# Nanobody mutations against a PaaI family thioesterase

Target, a PaaI family thioesterase from Burkholderiales: MSDERLAQYQRIFRAAPFVADLGAELTEVGAGLCHSRLRIEPRHLQHSGVVHAGVITTLADHSAGGAAQTLVPEGHMTVTAELKLSLLRGAKGQVLRCEARVIKPGRQLMFTEADVFCDADGASQLVARLSATMAVVKI

Starting nanobody, numbered sequentially along the chain: QVQLQESGGGLVQAGGSLRLSCAASGNSISNYAMGWYRQAPGKEREFVAAISYKDLTDYADSVKGRFTISRDNAKNTVYLQMNSLKPEDTAVYYCASLGYDYWGQGTQVTVSS

Predicted starting complex, target first:
């Protein structure tokens, strides 16, 4: 993918003010695929020093929605109808990465999954897994 | 109501190339995300490649760099260019619309070693 096409999808990804304020950014987009990252900063942490679940949820949900958005026709958008996030371990590190995919496309519903990794000192750990149902709506 | 018909399969030696075509009829495919799947004997059907209506693509890791999906909306056709074929690519190849569950009948690709 060219840098120009990635930048175009980056603007769409960050058009949501909450996502932009968190510092989440797009790293890869494809047909039914959306990968993202977030540099961990003190404002993302809870008192224990791990990343707040709300930050992880936002990154995963937005990436899953982005993956679903690539498969809808023009004049349609996706909205999250349901999500479940399993928090598998506390995230301590420098970067969160999310890998989201559509696992079942549909005319009215798209089923998605996303894995969230935390990168610390050259190591990467799976910290959360999301499953989500995206509704396809006409604009 | 889209009908999909694959063609271009056959027998080819390892290292060779084939181009599969998926002709659509009944409706235009310009608004659909389209894909290729394959199924080898005794295995589950697996994803090969996808193309969105805006020409975003994705590939299975096993074919990335060797296979190219494309579409020609004027001809209402999706293509799969398969290069550097391996015996492991032997399968029936299916064209499908993503999200609308339209499937072709499949075309056999056999890669001899």
């Amino acid at each position: 993918m060219s840098d120009e096409r990635l930048a175009q999808y980056q603007r769409i990804f960050r058009a949501a003010p909450f996502v932009a304020d968190l510092g989440a950014e797009l790293t890869e987009v494809g047909a039914g695929l959306c990968h993202s990252r977030l540099r961990i900063e003190p404002r993302h942490l809870q008192h224990s020093g791990v990343v707040h679940a709300g930050v992880i949820t936002t990154l995963a949900d937005h990436s899953a929605g982005g993956a679903a958005q690539t498969l809808v026709p023009e004049g349609h958008m996706t909205v999250t109808a349901e999500l479940k996030l399993s928090l598998l371990r506390g995230a301590k590190g420098q970067v969160l990465r999310c890998e989201a995919r559509v696992i079942k496309p549909g005319r009215q519903l798209m089923f998605t999954e996303a894995d969230v990794f935390c990168d610390a000192d050259g190591a990467s750990q799976l910290v959360a897994r999301l499953s989500a149902t995206m509704a396809v709506v006409k604009i | 109501q889209v009908q999909l018909q694959e063609s271009g399969g056959g027998l080819v030696q390892a290292g060779g190339s084939l181009r599969l075509s998926c002709a659509a009829s009944g409706n235009s495919i310009s608004n659909y995300a389209m894909g290729w799947y394959r199924q080898a004997p005794g295995k589950e059907r697996e994803f090969v490649a996808a193309i969105s209506y805006k020409d975003l693509t994705d590939y299975a890791d096993s074919v990335k760099g060797r296979f190219t999906i494309s579409r020609d909306n004027a001809k209402n056709t999706v293509y799969l260019q398969m290069n550097s074929l391996k015996p492991e690519d032997t399968a029936v190849y299916y064209c499908a619309s993503l999200g609308y569950d339209y499937w072709g009948q499949g075309t056999q690709v056999t890669v001899s070693s």

All structures and outcomes here come from computation, and none from measurement.

## 1. K54T

The CDR2 mutation K54T was computed to be favorable. The lysine had made a backbone hydrogen bond to target R5. Threonine kept it and added a hydrogen bond to target Y9, suggesting that a short hydroxyl-bearing side chain suited this helical site. Elsewhere, binder N31 gained packing and a backbone hydrogen bond with target E74, and binder Y100 met target P73. This design became the parent.

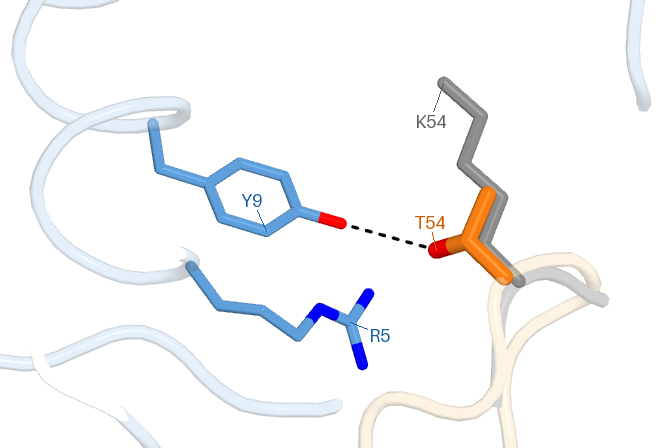
K54T beside target R5 and Y9, with the old side chain in gray, the new one in orange and target residues in blue. Each close-up shows one of several predicted models, with close polar atoms joined by dashes; the discussion ignores those that don't recur across predictions.

## 2. Y53K

With Y53K in CDR2, computed binding went down sharply. The tyrosine had rested against the target loop residues V72, P73 and E74, while lysine touched only the last two. A flexible chain probably replaced the flat ring poorly, even with a positive charge near a glutamate. The parent was kept.

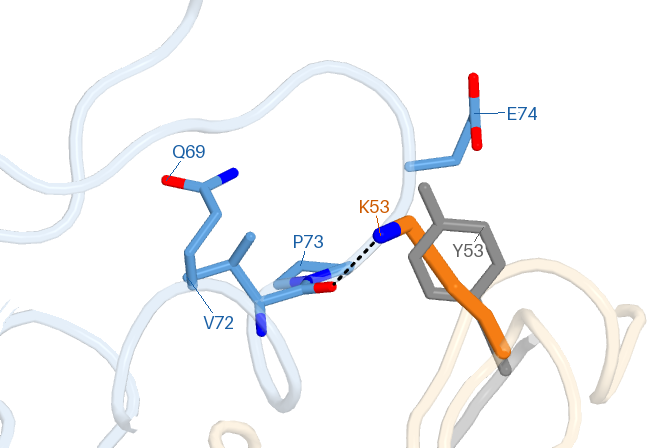
Y53K with target Q69, V72, P73 and E74.

## 3. Y53L and Y102W

The modelled interface deteriorated greatly when Y53L was paired with Y102W in CDR3. In the parent, Y53 lay against target V72, P73 and E74, and Y102 only grazed target R107. The variant could not be placed reliably, so its contacts offered no explanation, and neither mutation was kept.

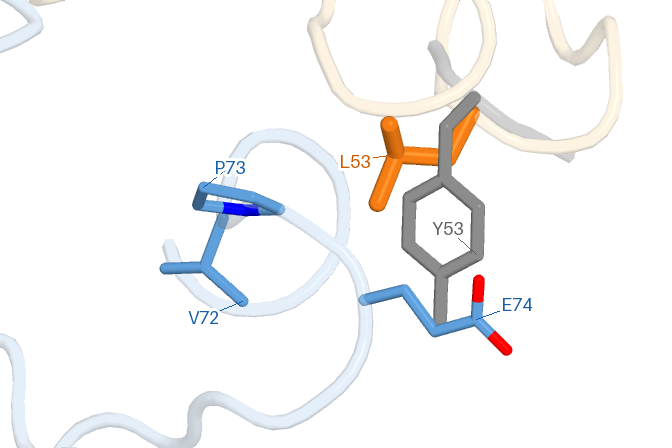
Y53L, laid onto the parent's pose, with target V72, P73 and E74.

## 4. L56V and L98V

Together, L56V in CDR2 and L98V in CDR3 were computed to be strongly unfavorable. L56 had nestled among target Y9, V29, G30 and T70, whereas L98 had brushed target L71 and P105. Shorter side chains may have fallen short of these surfaces, but no dependable binding geometry emerged to show it. Both were discarded.

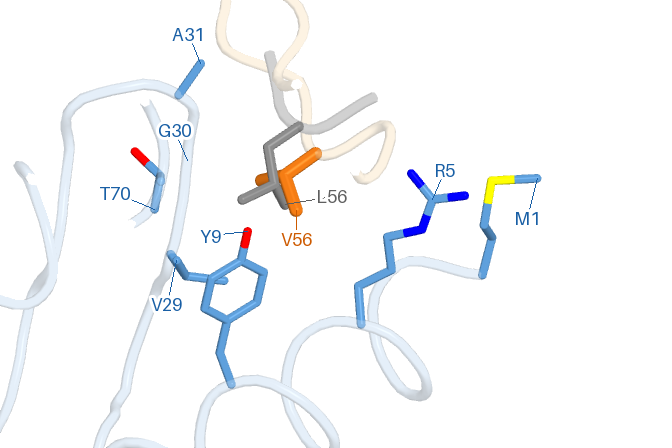
L56V amid target M1, R5, Y9, V29, G30, A31 and T70.

## 5. D58N

Computed binding went up with D58N in CDR2. In the parent, the aspartate had only packed against target A31. Asparagine kept that contact, hydrogen-bonded to the A31 backbone and reached target L33. Its neutral amide can donate a hydrogen bond, unlike a carboxylate, which plausibly explained the gain. This design was the new parent.

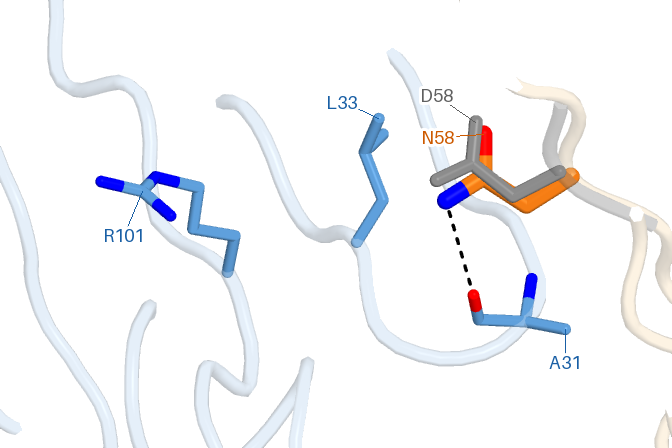
D58N near target A31, L33 and R101.

## 6. A33F and Y53I

Combining A33F in CDR1 with Y53I made the modelled interface deteriorate severely. The binder's small A33 had sat against target L71, and Y53 against target P73 and E74. Phenylalanine may have crowded the first site, or isoleucine covered the second poorly, but the variant's placement was too uncertain to tell. The parent stood.

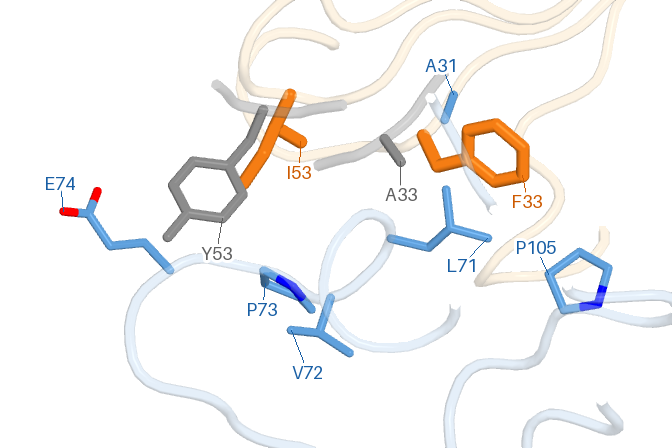
Y53I and A33F with target A31, L71, V72, P73, E74 and P105.

## 7. Y53L and Y100K

Y53L together with Y100K in CDR3 sent computed binding far down. Leucine at 53 still touched target E74 but lost P73. Lysine at 100 kept the tyrosine's partners, target P73 and R107, while putting a positive charge beside an arginine. Lost ring packing or charge repulsion could have been responsible, and the pair was dropped.

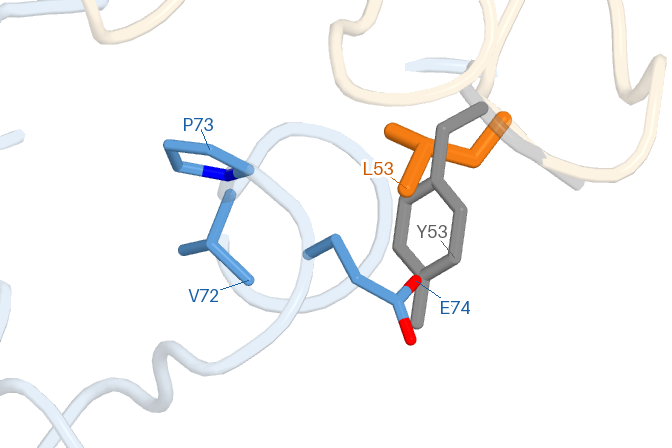
Y53L alongside target V72, P73 and E74.

## 8. L56N

On its own, L56N was computed to be highly unfavorable. Leucine had bridged target Y9 and T70, both in helices, and the strand residues V29 and G30. The variant had no trustworthy placement. Because asparagine is close to leucine in size, its polarity was the likely problem on this largely nonpolar patch. Leucine stayed.

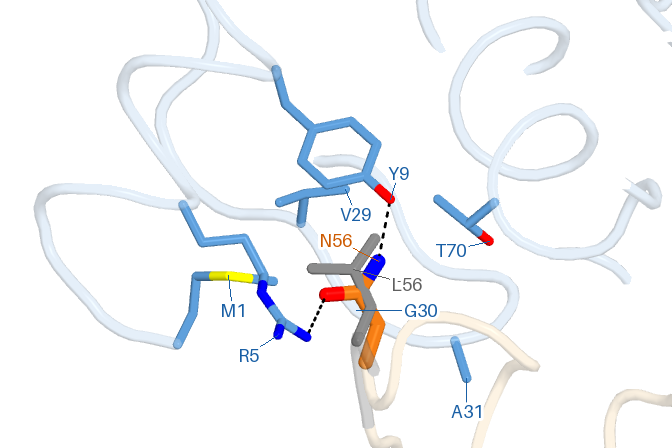
L56N with target M1, R5, Y9, V29, G30, A31 and T70.

## 9. N31G and L98I

The modelled interface improved with N31G in CDR1 and L98I in CDR3. Glycine gave up the asparagine's packing against target E74 but preserved the backbone hydrogen bond to it. Isoleucine kept the leucine's contact with target P105 and also packed against target L71, perhaps because its branching fitted better there. Neither mutation could be credited separately, and both entered the parent.

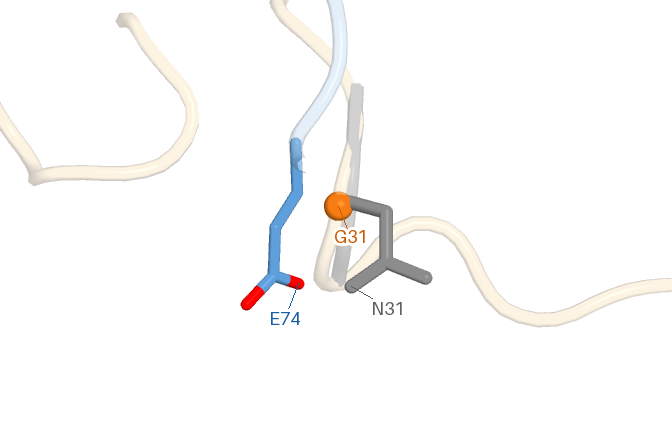
N31G next to target E74.

## 10. L56P

Computed binding went down steeply with L56P. Proline retained target Y9 and G30 but lost V29 and T70. New hydrogen bonds, from binder S52 to the backbone of target T70 and from the binder T54 backbone to target Y9, did not compensate. The compact ring probably filled too little of the patch, and it was rejected.

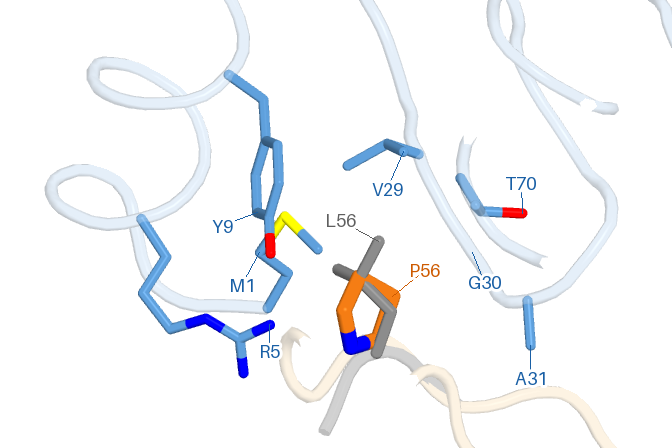
L56P among target M1, R5, Y9, V29, G30, A31 and T70.

## 11. N58I and I98L

N58I, combined with the reversion I98L, was computed to be unfavorable. Isoleucine at 58 still packed against target A31 and L33 but could not form the amide's hydrogen bond. Leucine at 98 held target P105 and lost L71. Either loss might have mattered, and the parent remained unchanged.

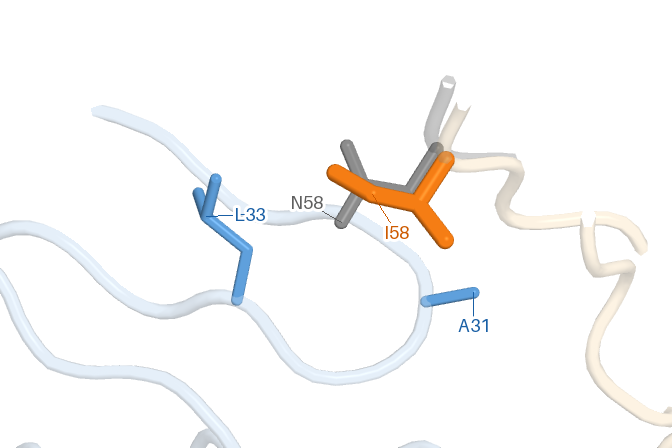
N58I beside target A31 and L33.

## 12. L56S and G99Y

Under L56S and the CDR3 mutation G99Y, the modelled interface deteriorated markedly. Serine kept target Y9 and G30 but lost V29 and T70, although binder S52 now touched T70. Glycine 99 had made a backbone-to-backbone hydrogen bond with target R107. Tyrosine also bonded to that backbone and packed against target P73, G106 and R107, while binder Y100 lost P73. Losing leucine fitted the earlier declines, but the effect of G99Y was not isolated. Neither was carried forward.

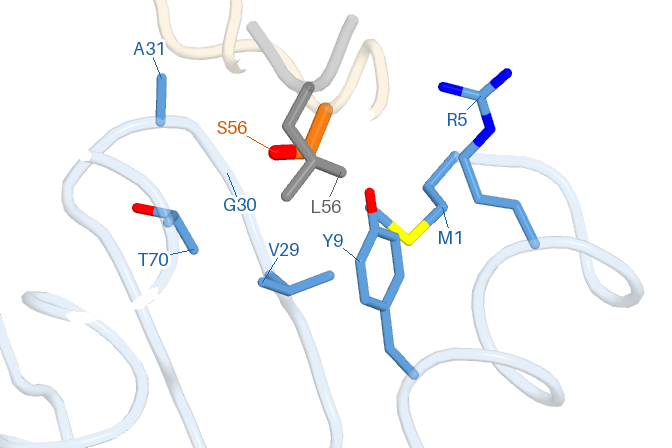
L56S with target M1, R5, Y9, V29, G30, A31 and T70.

## 13. Y53H

Y53H left computed binding essentially unchanged. Histidine packed against target P73 and E74, as tyrosine had. Set beside the lysine result, this suggested that a flat aromatic ring mattered more than the tyrosine hydroxyl. The parent kept Y53.

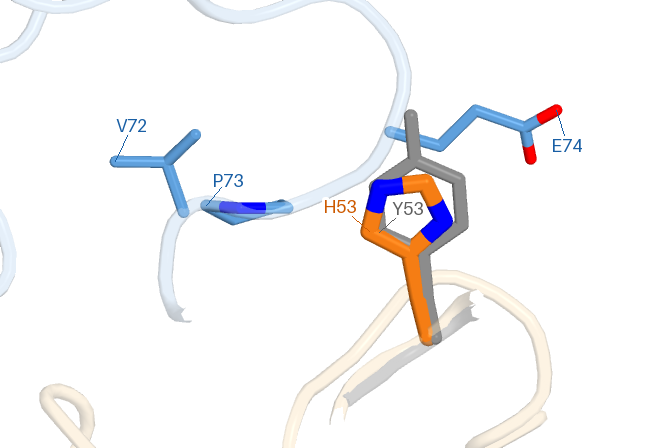
Y53H against target V72, P73 and E74.

## 14. L56M and Y100W

For L56M with Y100W, computed binding went down. Methionine preserved all of the leucine's contacts and added target M1. Tryptophan made a backbone hydrogen bond to target R107 but lost the tyrosine's packing against target P73 and R107. That loss was a plausible cause, though a cost from the more flexible methionine could not be excluded. The pair was set aside.

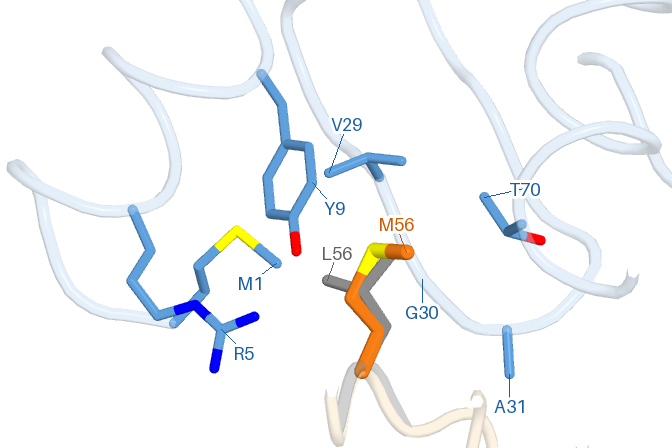
L56M amid target M1, R5, Y9, V29, G30, A31 and T70.

## 15. N58E

The modelled interface deteriorated with N58E. Glutamate still touched target A31 but lost both the hydrogen bond to its backbone and the contact with target L33. Like aspartate and isoleucine, it lacked a side-chain donor, which supported a role for the amide. Asparagine was retained.

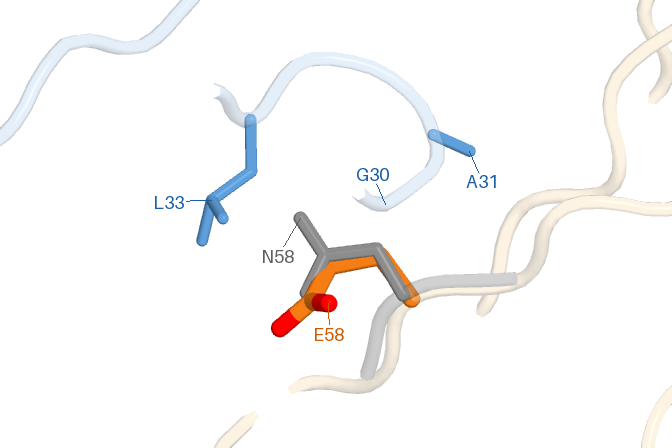
N58E near target G30, A31 and L33.

## What the predictions favor

Design 9, carrying N31G, K54T, D58N and L98I, was the best overall. Its computed binding was far above that of the starting nanobody, and its interface was predicted with confidence.

Final sequence: QVQLQESGGGLVQAGGSLRLSCAASGNSISGYAMGWYRQAPGKEREFVAAISYTDLTNYADSVKGRFTISRDNAKNTVYLQMNSLKPEDTAVYYCASIGYDYWGQGTQVTVSS

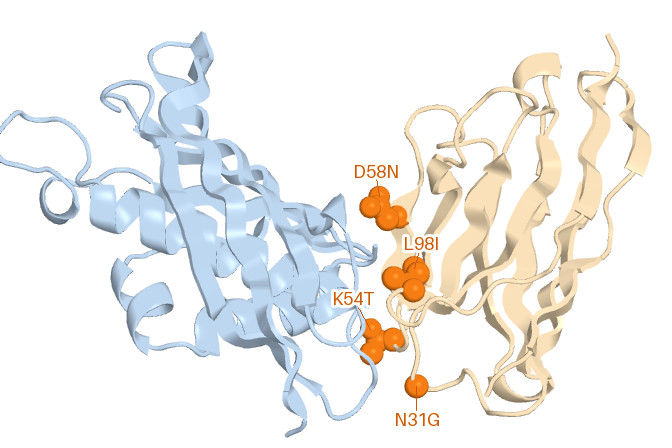
The final complex, with the target in pale blue, the binder in pale orange and side chains that differ from the start as orange spheres.

In CDR2, the predictions favor leucine at 56 against target Y9, V29, G30 and T70, and an aromatic ring at 53, tyrosine or histidine, against target P73 and E74. They also favor compact, neutral hydrogen-bonding residues: threonine at 54 for target Y9 and asparagine at 58 for the backbone of target A31.

The preferred model also has binder A33 against target L71, I98 against target L71 and P105, and Y100 against target P73 and R107, although these positions were changed only in pairs. Backbone hydrogen bonds join binder G31, T57 and G99 to target E74, A31 and R107, respectively.

The predictions argue against asparagine or proline at 56, lysine at 53 and acidic residues at 58. Paired mutations more tentatively discourage other short side chains at 56 and aliphatic ones at 53.